The target is an anti-sigma factor antagonist from Thermomonosporaceae: MPLTLEHRCDHDLAVVVLAGEIDVATSAGLREDLARLVASGARHLILDLGAVAFIDSSGLSVLLSFHHHLRGRHGSIVLAAVNQRIREVLRVTQLTRVFPIYGTADVAVQAHHATRTGPDTAPAPPRDRDRDRDVN

The starting design is a 79-residue minibinder: MSPEEVAEEILKEGVKNFREFLKKYVPDPKRVERIAKKVERKAERNIGEIAKKYPDDEEYMRLLIAILLLKYAMAELRK

Co-folded model of the target and the binder:
């Protein structure tokens, strides 16, 4: 199934609306498109998955690589509108602890702006950092 | 513990999680076990490189191993 991508940017925040499936056939294009957004100045990515039916390991690898890259630049990547199938894939790979998940892209945008009103961009959005004490 | 030993422990935990995932979608428990064992063997051959590349980042290592397990599990389910 093909993957389509539309985006809008506000300073260093990019809201990326995806539709289709994220798999081995589409993940390279996704990587290229996200890399262009980051190269253009995006440090915070909100991925709206509301029209994404499924994501596989190749897609998760793309998302994790951008998480790793953006974390080193004080940026972030979050997900919105994740369906039950995708939520299960994220759960089994333990990525629900890595990617904050919001009900809609609009909620994710509001959460992003709330974190930027503090002293820096590091206040804890809905990440499970405080629960790290129960793991290793 | 060495990074290789950490990766081995992560793999064991990850395979346990994948058994629970597979049970939701695969009705035959014998097939669940066959897939889990094959996936574990395939992943075990590859976790050494992950441990070598990210020896000081246990959380990243855990995520990469989980994604690797998903890759192999999906390949088995297509059969």
């Amino acid at each position: 199934m093909p993957l389509t991508l539309e985006h809008r940017c506000d300073h260093d925040l990019a809201v990326v609306v995806l539709a289709g499936e994220i798999d081995v056939a589409t993940s390279a294009g996704l990587r290229e498109d996200l890399a262009r957004l980051v190269a253009s100045g995006a440090r915070h990515l909100i991925l709206d998955l509301g029209a994404v039916a499924f994501i596989d390991s190749s897609g998760l690898s793309v998302l994790l690589s951008f998480h790793h890259h953006l974390r080193g630049r004080h940026g972030s990547i979050v997900l919105a509108a994740v369906n039950q199938r995708i939520r299960e894939v994220l759960r089994v790979t333990q990525l629900t602890r890595v990617f904050p998940i919001y009900g809609t892209a609009d909620v994710a945008v509001q959460a992003h702006h709330a974190t930027r009103t503090g002293p820096d961009t590091a206040p804890a959005p809905p990440r499970d950092r405080d629960r790290d004490r129960d793991v290793n | 513990m060495s990074p290789e030993e950490v990766a081995e422990e992560i793999l064991k935990e990850g395979v346990k999680n994948f058994r629970e995932f597979l049970k939701k979608y695969v009705p035959d428990p014998k097939r669940v076990e066959r897939i889990a064992k094959k996936v574990e063997r395939k992943a075990e051959r590859n976790i050494g490189e992950i441990a070598k590349k990210y020896p000081d980042d246990e959380e990243y290592m855990r995520l990469l191993i989980a994604i690797l397990l998903l890759k192999y599990a999906m390949a088995e389910l297509r059969k």

The site is mostly helical. Target residues Leu60, Leu64, Val89, Val92, Leu95 and Val98 form a nonpolar surface, accompanied by polar Ser57, His68, Thr93 and Gln94 and charged Asp56, Arg71, Glu88 and Arg97. The binder meets it with its first and third helices. Every structure and effect on binding described here is computed, with none measured. Each round mutates the template, meaning the best design so far, and is judged against it.

The first round changes binder Ile67 to Glu, and predicted affinity falls sharply. From the third helix, the isoleucine rests against target Ser57, Leu60, Leu64 and Leu95, whereas the glutamate variant cannot be placed on the target with confidence. The likely cost is that of taking a carboxylate out of water and setting it among leucines. Ile67 stays.

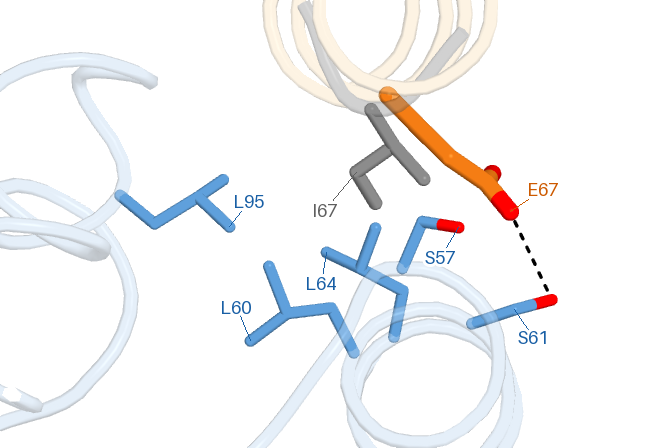
Binder Ile67 to Glu, with the old side chain in gray, the new one in orange, and target Ser57, Leu60, Ser61, Leu64 and Leu95 in blue. Dashes in these pictures mark polar contacts in a single prediction; a bond that most other predictions lack is treated as absent in the text.

Glu13 to Arg, in the binder's first helix, is predicted to stabilize the complex. Neither side chain keeps a steady hold on the target, so the contacts do not explain the gain. An effect on overall charge or on the binder's own fold is possible. Arg13 enters the template.

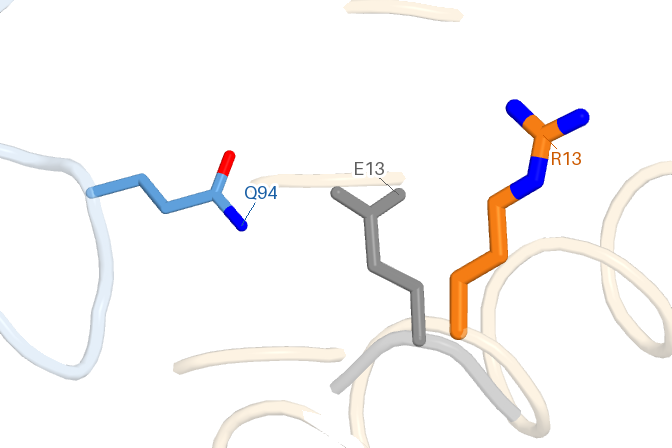
Binder Glu13 to Arg, shown with target Gln94.

With Tyr60 to His, in the third helix, the design is expected to be a much weaker binder. Both rings lie against target Leu64 and His68, so the partners are the same. The smaller, more polar imidazole may cover them less effectively. The template keeps its tyrosine.

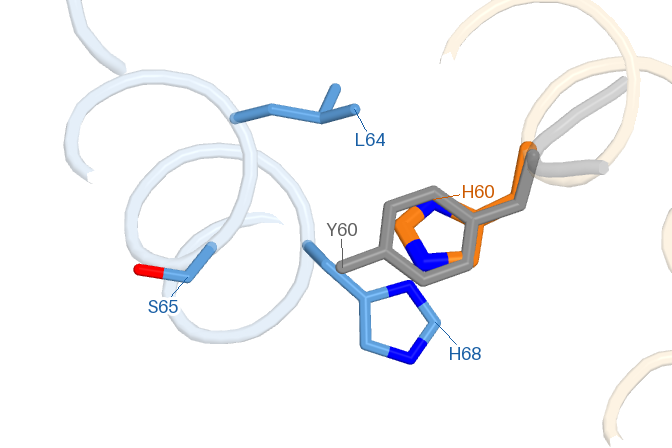
Binder Tyr60 to His, with target Leu64, Ser65 and His68.

Near the binder's C terminus, Arg78 to Tyr reduces predicted binding. This position has no lasting contact with the target before or after, which leaves the loss without an explanation at the interface. Arg78 is retained.

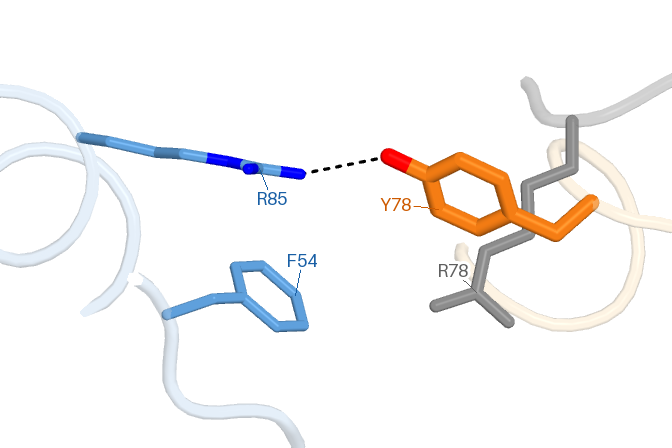
Binder Arg78 to Tyr, shown with target Phe54 and Arg85.

The next round changes binder Tyr60 to Thr and is predicted to destabilize the complex greatly. Threonine still touches target His68 but no longer reaches Leu64. Together with the histidine result, this suggests that the position needs the length and broad face of a large aromatic side chain. Tyr60 again stays.

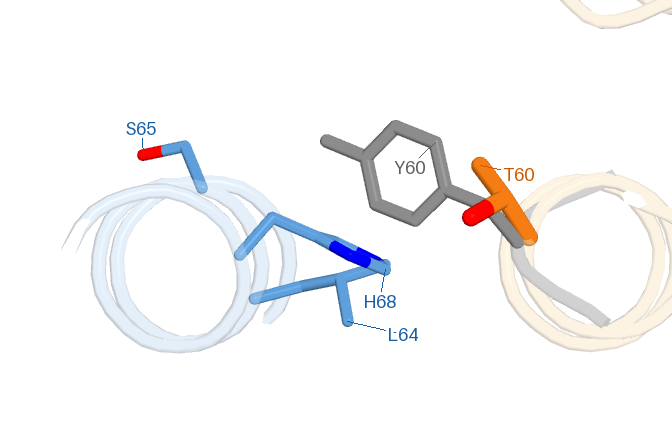
Binder Tyr60 to Thr, with target Leu64, Ser65 and His68.

When Ala66 to Asn is made in the third helix, predicted affinity rises substantially. Alanine simply sits against target Thr93. Asparagine preserves that contact and adds a hydrogen bond to the threonine's backbone, a pairing well suited to its short, neutral amide. Elsewhere, binder Lys24 is no longer close to the similarly charged target Arg91. Both changes may contribute, and Asn66 is carried forward.

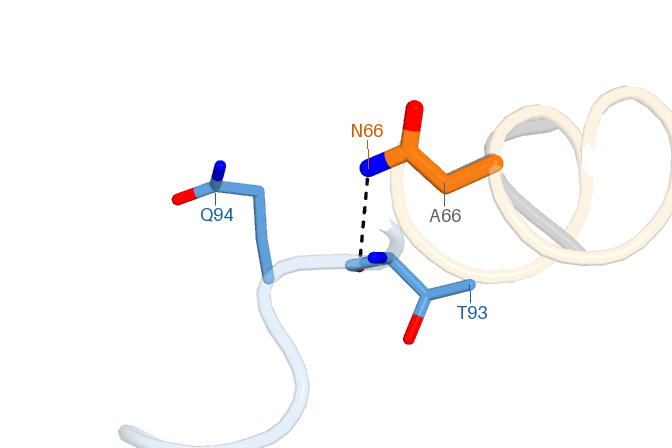
Binder Ala66 to Asn, with target Thr93 and Gln94.

The variant with Phe18 to Leu, in the first helix, is predicted to bind far worse. The phenyl ring leans on target Val92, but leucine finds no stable partner, and binder Leu70 also loses touch with target Val89. Nonpolar character alone seems insufficient here, with shape or reach also mattering. The mutation is dropped.

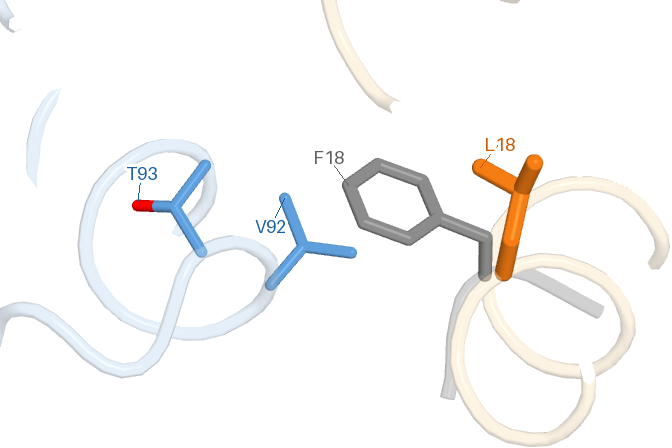
Binder Phe18 to Leu, with target Val92 and Thr93.

Two binder mutations then arrive together, Tyr25 to Arg and Met74 to Glu, and predicted binding is improved. In the first helix, Tyr25 only grazes target Glu88, while arginine forms a salt bridge with it. In the third, Met74 lies against target Phe54. Glutamate instead meets Asp56 and Ser57, hydrogen bonding to the serine's side chain and backbone, which may offset its repulsion from the aspartate.

Binder Glu59 also gains a salt bridge with target Arg71 and a contact with Val98, while binder Asn66 loses its hydrogen bond and Leu70 parts from target Val89. Neither mutation can be credited alone, and both join the template.

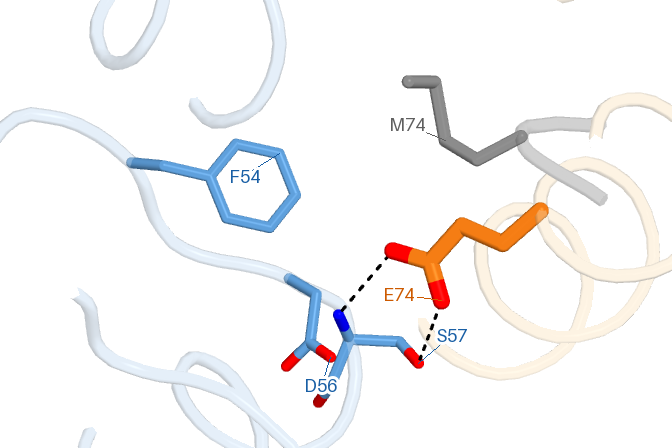
Binder Met74 to Glu, with target Phe54, Asp56 and Ser57.

Changing the new Glu74 to His lowers predicted affinity. Histidine touches target Phe54 and Asp56 and removes the like-charge pairing, but it gives up the hydrogen bonds to Ser57. Binder Glu59 also loses its partners, although Lys24 gains a salt bridge to target Glu88. The serine bonds appear to be worth more than relief from repulsion, and Glu74 remains.

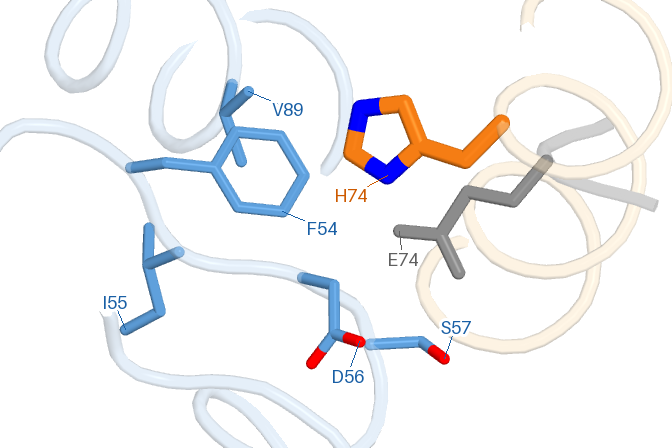
Binder Glu74 to His, with target Phe54, Asp56 and Ser57 among the residues drawn.

Combining binder Phe21 to Ala with Ile67 to Glu is predicted to destabilize the complex severely. Phe21, in the first helix, covers target Val89 and Val92, whereas alanine scarcely reaches Val92. Glu67 touches target Ser61 and Leu64 but lacks the isoleucine's contacts with Ser57, Leu60 and Leu95. Since that mutation was already very damaging alone, the share due to Ala21 is unknown. Neither is kept.

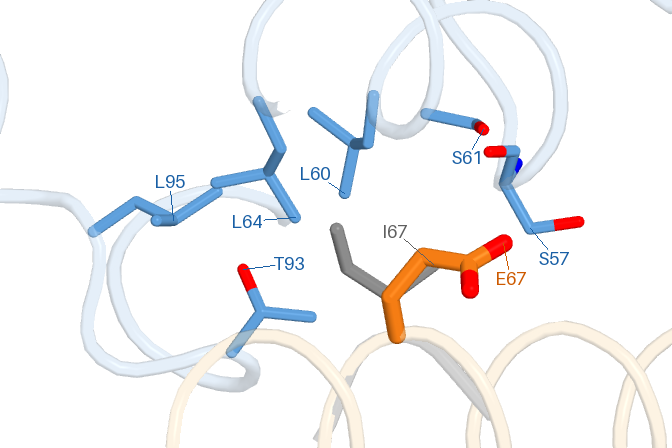
Binder Ile67 to Glu, with target Ser57, Leu60, Ser61, Leu64, Thr93 and Leu95.

Lys71 to Tyr, in the third helix, is expected to give a weaker binder. Either side chain merely brushes target Ser57. Elsewhere, binder Ile67 picks up target Ser61 and binder Glu59 leaves target Val98, shifts that offer no clear cause. Lys71 stays.

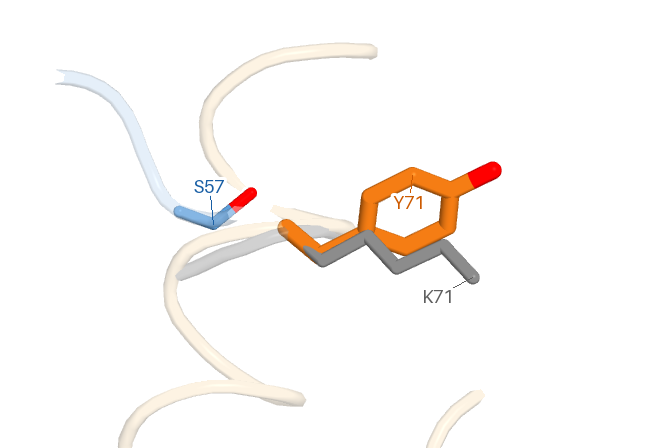
Binder Lys71 to Tyr, with target Ser57.

After Lys24 to Gly in the first helix, predicted binding is essentially unchanged. In this template the lysine makes only glancing contact with target Glu88, and glycine has no steady partner. Binder Arg25 already pairs with that glutamate, which may make the lysine dispensable. Binder Asn66 regains its hydrogen bond, but the template stands.

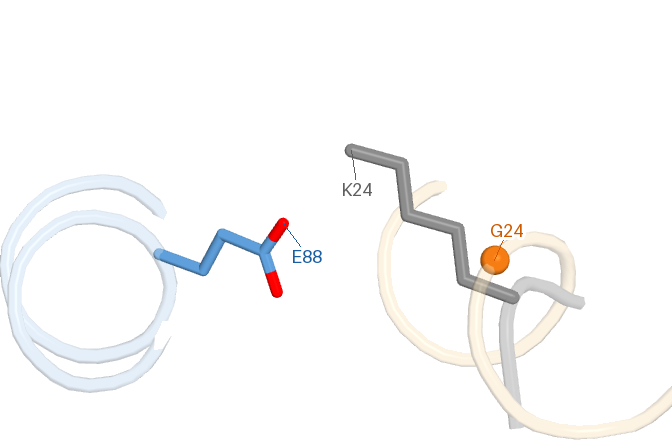
Binder Lys24 to Gly, with target Glu88.

Arg62 to Gly, in the third helix, leaves predicted affinity about level. Arginine donates a hydrogen bond to target Gln94 but sits near the positive charge of target Arg97. Glycine removes both interactions, and the bond from binder Asn66 to target Thr93 returns. Gains and losses plausibly cancel, and Arg62 is retained.

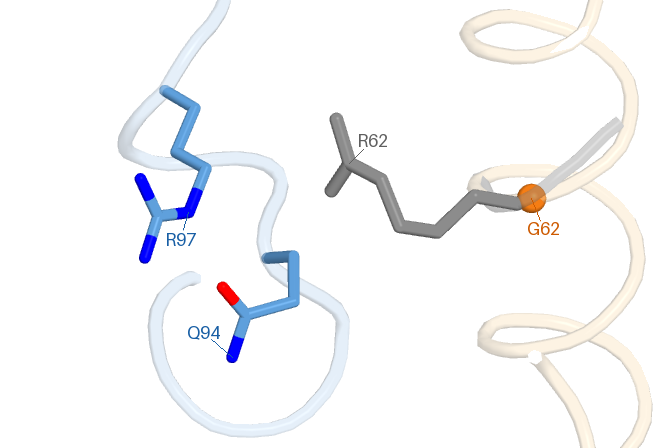
Binder Arg62 to Gly, with target Gln94 and Arg97.

A design carrying both Phe18 to Arg and Leu63 to Glu is predicted to bind worse. Arg18 hardly meets target Val92. In the third helix, Leu63 nestles among target Leu64, Gln94, Leu95 and Val98. Glutamate keeps the nonpolar neighbors, loses Gln94 and hydrogen bonds to target His68. The lost ring, a charge in oily surroundings, or both could be responsible. The pair is set aside.

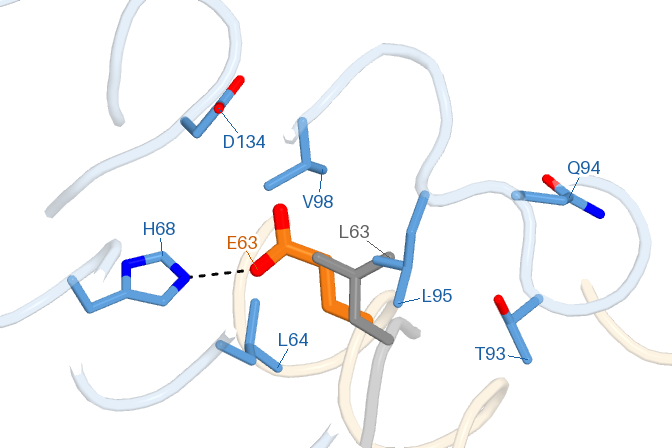
Binder Leu63 to Glu, with target residues including Leu64, His68, Leu95 and Val98.

With binder Leu64 to Phe, in the third helix, predicted binding is reduced. The leucine fits against the target's own Leu64, which the larger ring only skims, suggesting a poorer match of shape. New contacts elsewhere, including a hydrogen bond from binder Tyr60 to target His67, apparently do not compensate. The leucine stays.

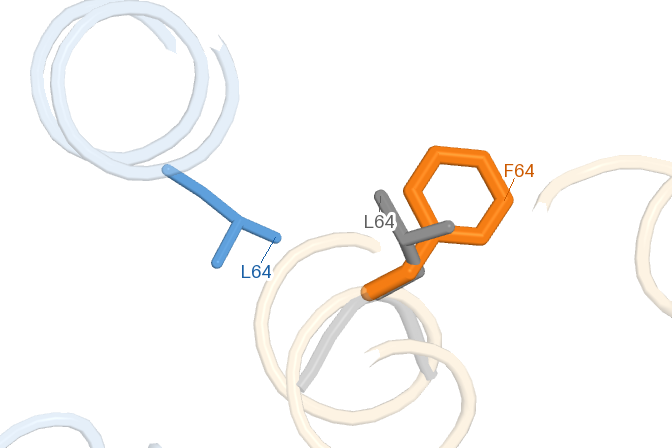
Binder Leu64 to Phe, with the target's Leu64.

Binder Phe18 to His makes no appreciable difference to predicted affinity. Like phenylalanine, histidine lies against target Val92, a contact that leucine loses and arginine barely makes. A flat aromatic ring may therefore matter more here than hydrophobicity. The template keeps Phe18.

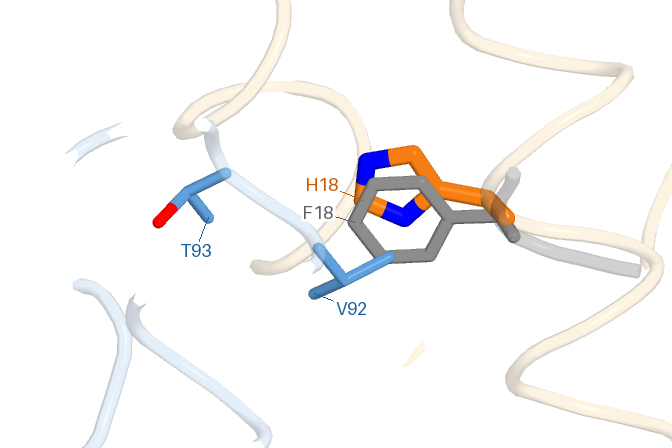
Binder Phe18 to His, with target Val92 and Thr93.

The best design overall carries Glu13 to Arg, Tyr25 to Arg, Ala66 to Asn and Met74 to Glu. Its interface is modelled with confidence, and it is predicted to bind far better than the starting design.

Its sequence is: MSPEEVAEEILKRGVKNFREFLKKRVPDPKRVERIAKKVERKAERNIGEIAKKYPDDEEYMRLLINILLLKYAEAELRK

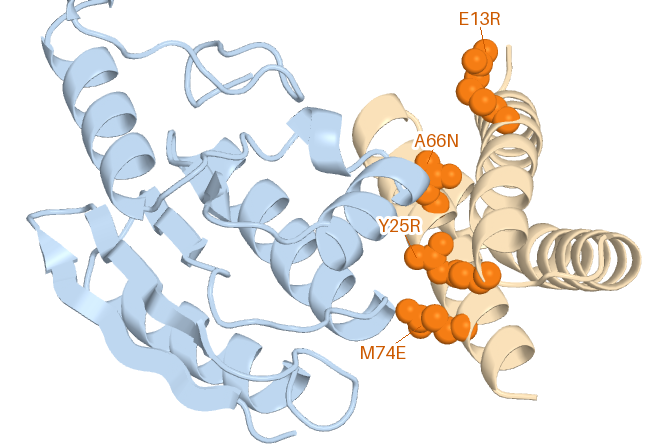
The whole final complex, with the target in pale blue, the binder in pale orange and the side chains that differ from the start as orange spheres.

The predictions favor a binder with a closely fitted nonpolar center. On the third helix, that means Ile67 among the target's leucines, flanked by Leu63 and Leu64, and the large ring of Tyr60 across target Leu64 and His68. On the first helix, it means phenylalanine or histidine at position 18 against target Val92, with binder Phe21 alongside. The individual importance of Phe21 and Leu63 is untested.

Around this center, the predictions favor matched polar groups: binder Asn66 at target Thr93 and, taken as a pair, binder Arg25 at target Glu88 and binder Glu74 at target Ser57. Arginines at binder positions 13 and 78 and lysine at 71 are preferred for reasons the contacts do not reveal, while positions 24 and 62 each tolerate glycine. The changes to avoid are a negative charge at 67, smaller side chains at 60, leucine in place of the ring at 18, and a bulky ring at 64.